# Antibody substitutions against a Rha family transcriptional regulator

The target was a Rha family transcriptional regulator from Sphingomonadaceae, or possibly one domain of it: MQKAADIIDALGGTSAVARALEITPSTVSSWKTSGRIPRWRMPLVEALALKLGANLTDKQHAGSPETTISEL

The starting binder was an antibody Fv: VH: QVQLQQSGPRLVRPSQTLSLTCAISGDPDTKALSFYSWIRQSPSRGLEWLGRTSSDPNIPNDYAVSVKSRITVNPDTSRNQFTLQLNSVTPEDTALYYCARLEVDDDDNRRYYWGQGTLVTVSS VL: QSALTQPASVSGSPGQSITISCTGTSSDGELLGFVTWYQQHPDKAPKVLLYYLSPRPSGVSSRFSGSKSGNTASLTISGLQAEDQADYHCSSFASDSPRVFGGGTKLTVL

The two are predicted to dock like this:
Amino acid sequence: MQKAADIIDALGGTSAVARALEITPSTVSSWKTSGRIPRWRMPLVEALALKLGANLTDKQHAGSPETTISEL
Amino acid sequence: QVQLQQSGPRLVRPSQTLSLTCAISGDPDTKALSFYSWIRQSPSRGLEWLGRTSSDPNIPNDYAVSVKSRITVNPDTSRNQFTLQLNSVTPEDTALYYCARLEVDDDDNRRYYWGQGTLVTVSS
Amino acid sequence: QSALTQPASVSGSPGQSITISCTGTSSDGELLGFVTWYQQHPDKAPKVLLYYLSPRPSGVSSRFSGSKSGNTASLTISGLQAEDQADYHCSSFASDSPRVFGGGTKLTVL
């Protein structure tokens, strides 16, 4: 939950991410609620972060968004 | 069937404002989020994306840097249409103008629609 | 202002596979994850073939596929058909714009 929300906030919030990726705000909000960004979305999220100058590596592992929880 | 119907002038004088309208007809999915874009095409510059608005008032508009000081794209959901205003036109704004619509839902079902284009000449 | 370079033309014969490239300038290869490919027949509006590099909208043939390597995105058309003769465009993010297009590629089917 916190890691997905931290990533979305670093990218400018729900509406900004929805705008940039051309997806619904409710889809972006669902990532915050579930605590993870789907793995197949992560390349686009990383590309957006690159465009905005944001660093996502410390917040969620690249290519493995399902493991946002530090305890397993 | 969803169709995008463009209207507006074919000839505009330099320094005037170019105004185009894109009307959406048929049975659009009103539950989907819509993004509305204007794109133009010329032999010298190819395709150029100009700007985008949406059916969600909380999503800000985006404009291409090259026209940002002169452009406005507005939705008009009550009339199921959207508009382009481009101020202070010059002959370099002569192009074939397209409107386009992306419908997207919560399952990432995407539908793309394009108008057939409006050739606008900017000339004295 | 185009940050995306496409070859001016490519050609192929029916049944062959061909590839059209879209190359970004500099080291921003991850921005190519936003590449959208368009097909445009003469006197017609463009049609989206692929978005986000590789997914196809409903109704687009699986003969169209997309990939990237380094700073180059590629559209591959397999089983080339006469109706594939058209102009092909790519678009993506640019550092100073939400979207820029490549210069376009004319595909001739011989």

The site comprised target loop E22–T24, its flanking helices, and a helical stretch from W40 to K51. The heavy chain mainly covered the loop and target R19, while the light chain lay along target L21, L44, A47, L50 and K51. Binder residues are marked heavy or light, and numbering is sequential along each chain rather than by an antibody scheme.

All structures and binding effects came from computation, not experiment. Each trial was compared with the baseline, the best design up to that point.

## Trial 1: heavy R110T

Heavy R110, in CDR-H3, hydrogen-bonded to the backbone of target E22, but also sat near the like charge of target R41. Threonine was predicted to diminish binding sharply and was dropped. The variant had no reliable pose; threonine was probably too short to reach that backbone.

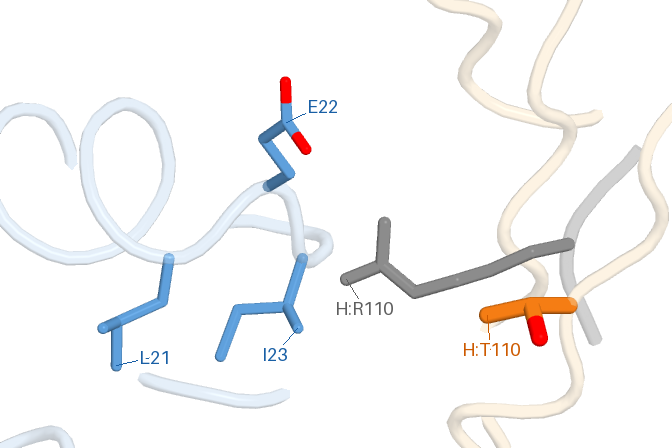
Heavy R110T is shown with the old side chain gray, the new one orange, and target L21, E22 and I23 blue. These views use one predicted model apiece and draw its polar contacts as dashes; the text counts only contacts that most of the models share.

## Trial 2: light P55F

Light P55, in CDR-L2, had no consistent contact with the target. With phenylalanine the modelled interface improved, and this became the baseline. The new ring lay against target W40, and that aromatic packing apparently outweighed the loss of a backbone hydrogen bond from light S97 to target K51.

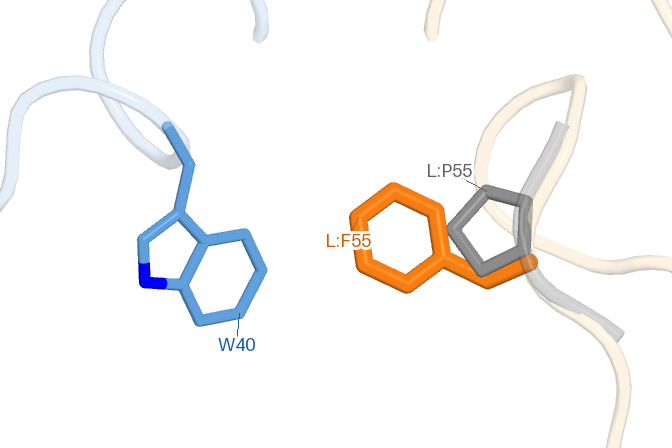
Light P55F is shown beside target W40.

## Trial 3: heavy V104T and D108S

In CDR-H3, heavy V104 rested against target I23, and heavy D108 formed a salt bridge with target R41. Changing them to threonine and serine made the modelled interaction far weaker, so neither was kept. No dependable pose emerged. Added polarity beside target I23, the missing charge, or both could have been responsible.

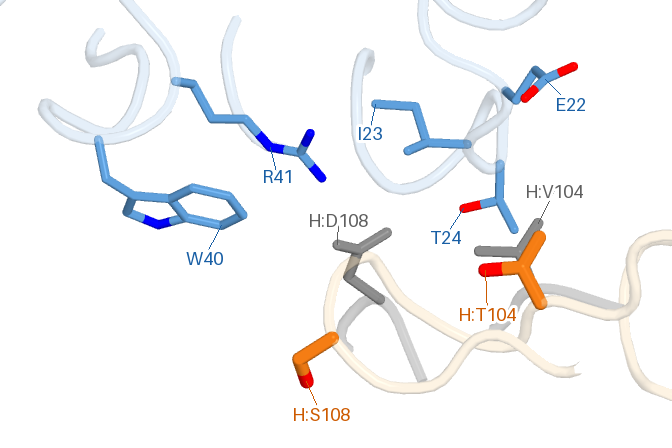
Heavy V104T and D108S appear with target E22, I23, T24, W40 and R41.

## Trial 4: heavy R110I

In this baseline, heavy R110 hydrogen-bonded to the backbones of both target L21 and E22. Isoleucine was expected to hurt badly, and arginine stayed. The complex could not be placed with confidence, plausibly because a hydrocarbon side chain cannot donate those bonds.

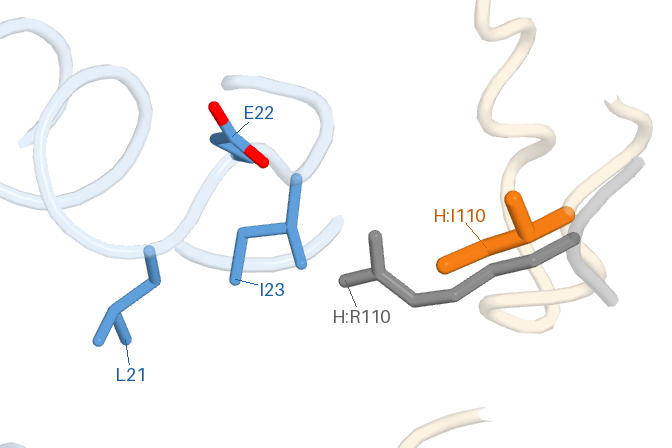
Heavy R110I is drawn with target L21, E22 and I23.

## Trial 5: heavy D56N and D108N

Two aspartates became neutral asparagines: heavy D56 in CDR-H2, which grazed target P25, and heavy D108, the partner of target R41. By the model, this variant was much less likely to bind, and it was set aside. Its pose was uncertain. Losing the salt bridge was a plausible cause, but could not be separated from the change at heavy 56.

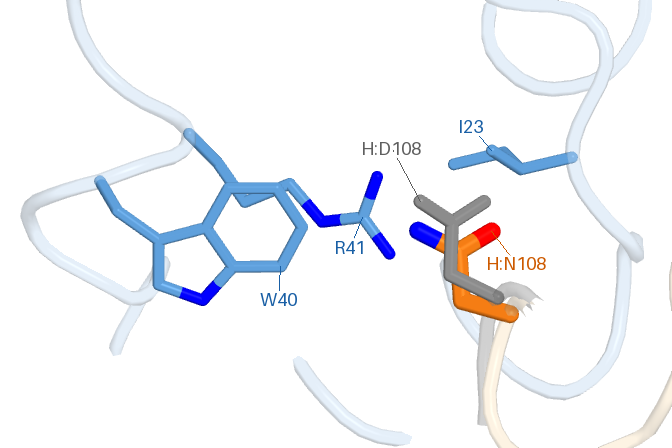
Heavy D108N is superimposed on the baseline pose, with target I23, W40 and R41.

## Trial 6: heavy R110T

Threonine again replaced heavy R110, the donor to the target L21 and E22 backbones, now with light F55 present. The modelled interface deteriorated severely, and the baseline stood. No trustworthy pose was found, suggesting that the added packing on target W40 could not compensate.

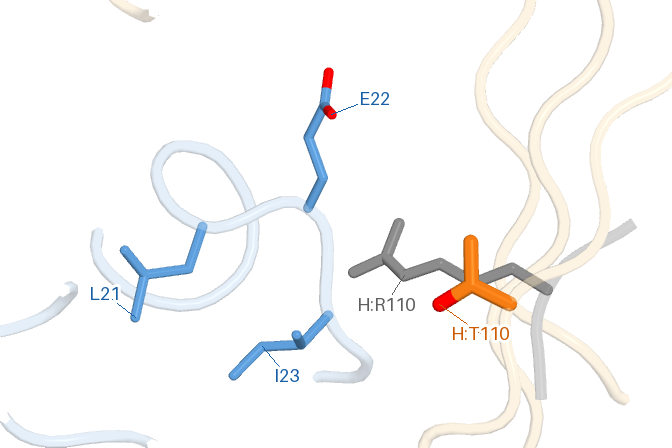
Heavy R110T is shown near target L21, E22 and I23.

## Trial 7: heavy D56I

Heavy D56, with its glancing contact to target P25, was changed alone to isoleucine. This was predicted to diminish binding greatly and was discarded. The pose was unresolved, and so faint a contact did not explain the loss. The result did warn against blaming trial 5 on heavy D108N alone.

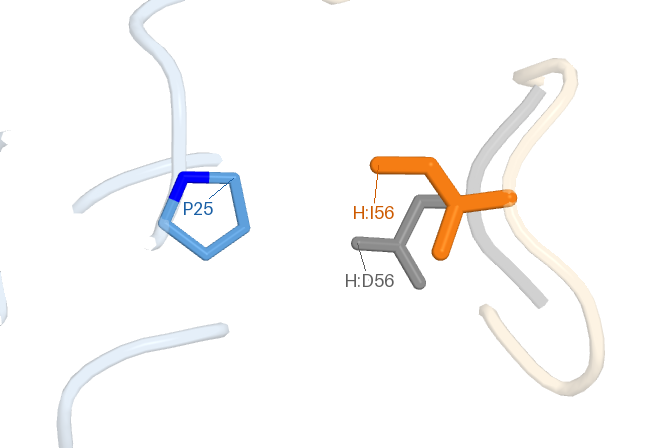
Heavy D56I is overlaid on the baseline pose beside target P25.

## Trial 8: light A94S

Light A94, in CDR-L3, hydrogen-bonded through its backbone to target K51. Serine left predicted binding about the same, so alanine remained. The bond persisted, as suits a main-chain interaction, although heavy D106 lost a backbone hydrogen bond to target T27.

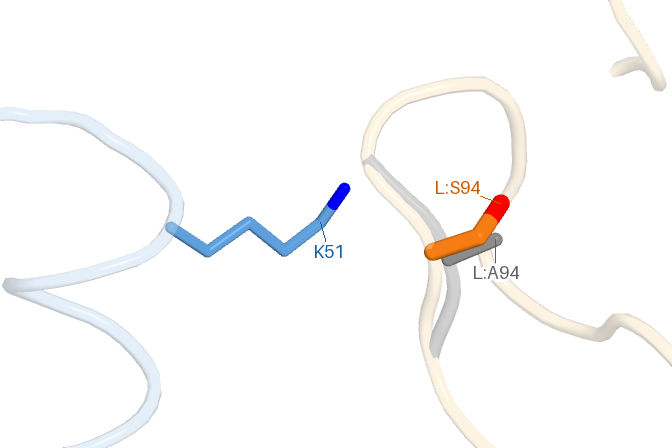
Light A94S appears with target K51.

## Trial 9: heavy F35L

Heavy F35, in CDR-H1, pressed against target E22. With leucine the modelled interaction became much weaker, and phenylalanine was retained. There was no firm pose to inspect, but the broad, flat ring may have supported the glutamate or neighboring binder loops in a way leucine could not.

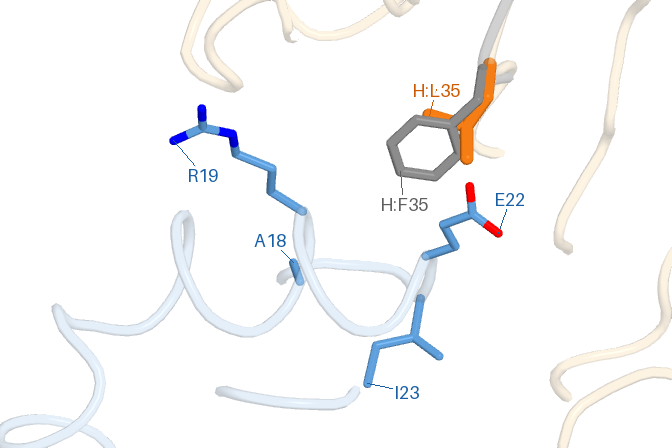
Heavy F35L is laid onto the baseline pose, with target A18, R19, E22 and I23.

## Trial 10: light F93I

Light F93, in CDR-L3, made contact with target A20, L48 and K51. Isoleucine was predicted to boost binding and entered the baseline.

The new side chain only brushed target L48 and K51. Elsewhere, heavy R52 gained packing against target E22, and light Y52 gained packing against target W40 and a hydrogen bond to target R41. Heavy D106 lost its hydrogen bond to target S26, and light R99 its salt bridge to target E22. The smaller residue perhaps let the whole interface settle differently, since its own contacts did not account for the gain.

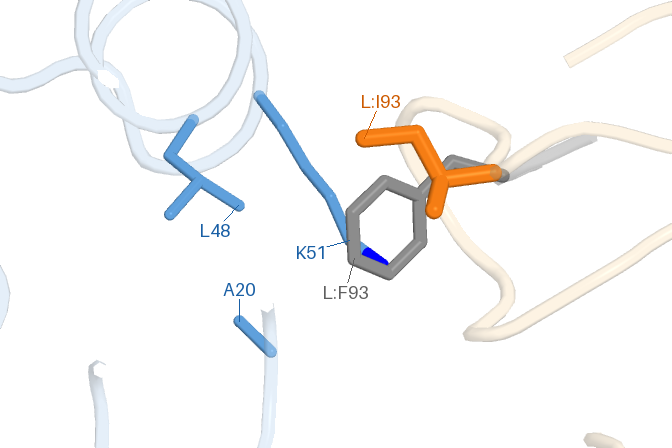
Light F93I is drawn with target A20, L48 and K51.

## Trial 11: light G33A and S95L

Light G33 in CDR-L1 just reached target L44, and light S95 in CDR-L3 just reached target K51. With alanine and leucine in their places, the modelled interaction grew stronger, and both were carried forward.

Light A33 nestled against target P43 and L44, whereas light L95 only skimmed target L50 and K51. Light L31 picked up target L50. Heavy R110 gained packing and a salt bridge with target E22 but lost its bond to target L21, and light Y52 lost its bond to target R41. A methyl group filling a hydrophobic gap was an attractive explanation, though neither substitution was tested alone.

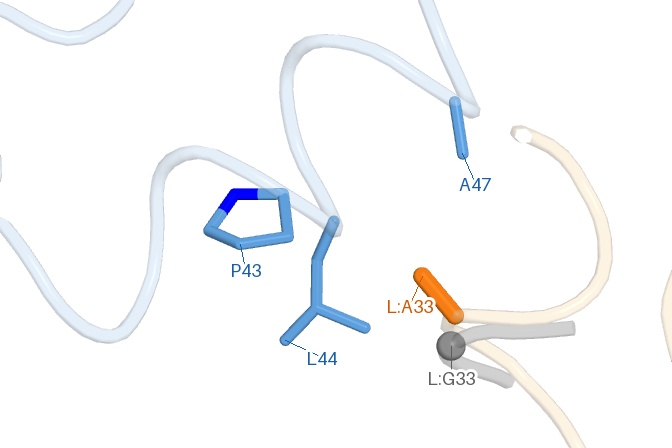
Light G33A is shown with target P43, L44 and A47.

## Trial 12: heavy R110N

Heavy R110 now held target E22 through packing, a salt bridge and a backbone hydrogen bond. Asparagine was expected to hurt and was not adopted. It made no lasting target contact, although heavy D106 gained a hydrogen bond to target T27 and heavy D108 leaned on target W40. Like threonine and isoleucine, it lacked arginine's reach and charge, the likely common problem.

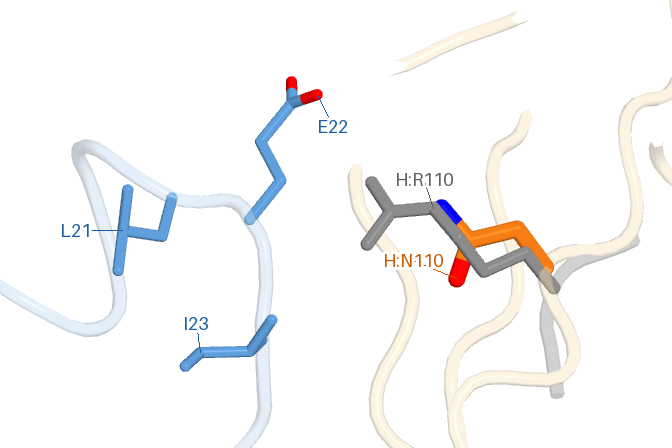
Heavy R110N appears beside target L21, E22 and I23.

## Trial 13: light Y52H

Light Y52, in CDR-L2, hydrogen-bonded to the target L21 backbone and lay against target W40 and L44. Histidine was about as likely to bind, by the model, and tyrosine stayed. The smaller ring lost target W40 but kept the other contacts, which may have sufficed. Heavy R110 traded its packing and salt bridge with target E22 for a bond to the target L21 backbone.

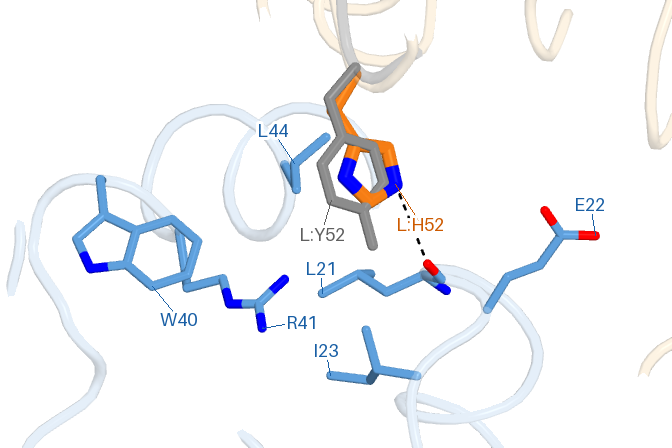
Light Y52H is drawn among target L21, E22, I23, W40, R41 and L44.

## Trial 14: light D96K

Light D96, in CDR-L3, made marginal contact with target K51. Reversing its charge with lysine had little predicted effect, leaving the baseline in place. The contact remained marginal, suggesting a position too peripheral for charge to matter much. Heavy D108 gained packing against target W40.

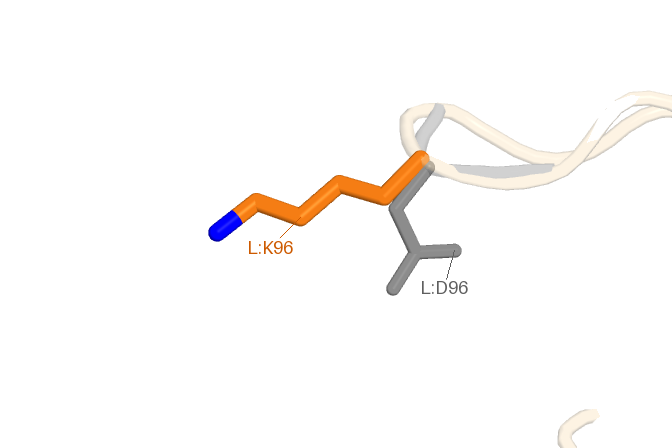
Light D96K is shown with no target residue near enough to draw.

## Trial 15: light E30L

Light E30, in CDR-L1, touched target L50 and lay near the like charge of target E46. Leucine was expected neither to help nor to hurt, and was not kept. It preserved the contact with target L50, which light L95 now also packed against. The charge repulsion had probably cost little.

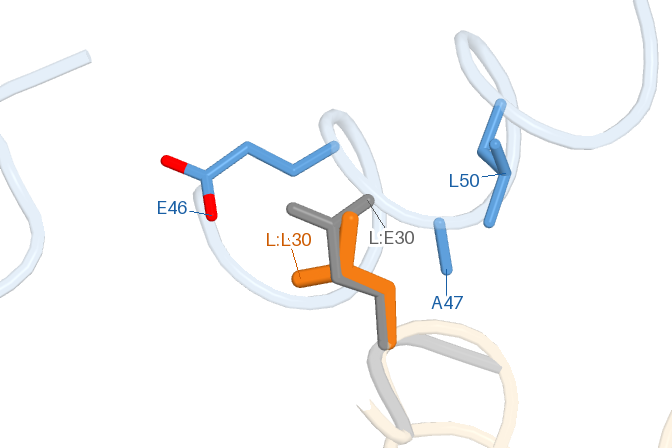
Light E30L appears with target E46, A47 and L50.

## Trial 16: heavy L33V and light A33M

Heavy L33, in CDR-H1, rested on target T24, and light A33 on target P43 and L44. With valine and methionine respectively, the modelled interaction held about level, and the baseline was unchanged.

Valine kept target T24, while methionine kept only target P43. Heavy N61 gained a hydrogen bond to target R19 as heavy R52 lost one, light L31 gained target K51, and heavy R110 shifted as in trial 13. These changes may have offset one another.

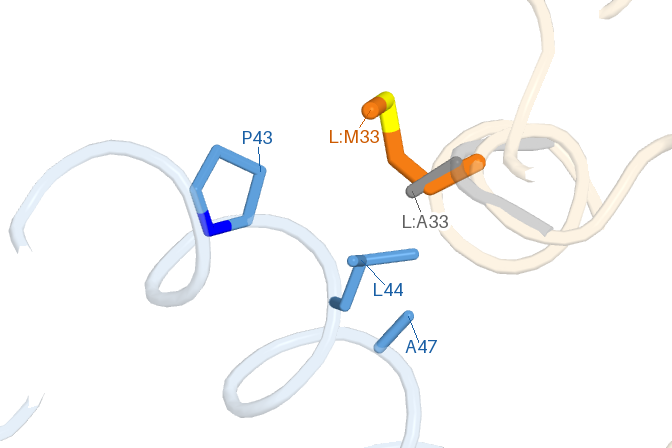
Light A33M is shown beside target P43, L44 and A47.

## The resulting design

The best design came from trial 11 and carried light G33A, P55F, F93I and S95L. It had a confidently modelled interface and was predicted to bind far better than the start.

Its sequence was: VH: QVQLQQSGPRLVRPSQTLSLTCAISGDPDTKALSFYSWIRQSPSRGLEWLGRTSSDPNIPNDYAVSVKSRITVNPDTSRNQFTLQLNSVTPEDTALYYCARLEVDDDDNRRYYWGQGTLVTVSS VL: QSALTQPASVSGSPGQSITISCTGTSSDGELLAFVTWYQQHPDKAPKVLLYYLSFRPSGVSSRFSGSKSGNTASLTISGLQAEDQADYHCSSIALDSPRVFGGGTKLTVL

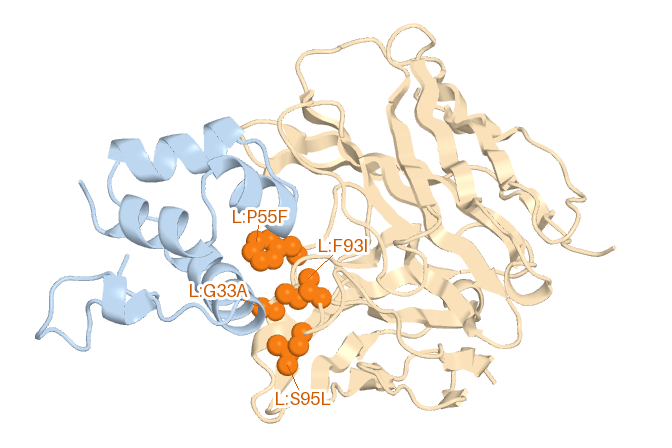
The whole final complex shows the target in pale blue and the binder in pale orange, with side chains that differ from the start as orange spheres.

## What this target wants from a binder

The predictions favored preserving the heavy chain around target E22, with a long, positive hydrogen-bond donor at heavy 110 and an aromatic ring at heavy 35. They also favored aspartate at heavy 56, for unclear reasons. Hydrophobic heavy V104 against target I23 and acidic heavy D108 against target R41 looked worth keeping, though neither was changed alone. Heavy R52 and D62 supplied salt bridges to target E22 and R19, respectively, but went untested.

In the light chain, the predictions favored well-fitted nonpolar side chains: phenylalanine at 55 against target W40, isoleucine over phenylalanine at 93 near target K51, and alanine at 33 against target P43 and L44, together with leucine at 95. Charge changes at light 30 and 96 and conservative changes at light 52 and 94 made little computed difference. The substitutions to avoid, by the model, were those that shortened heavy R110, removed the ring of heavy F35, replaced heavy D56, or altered heavy V104 and D108 together.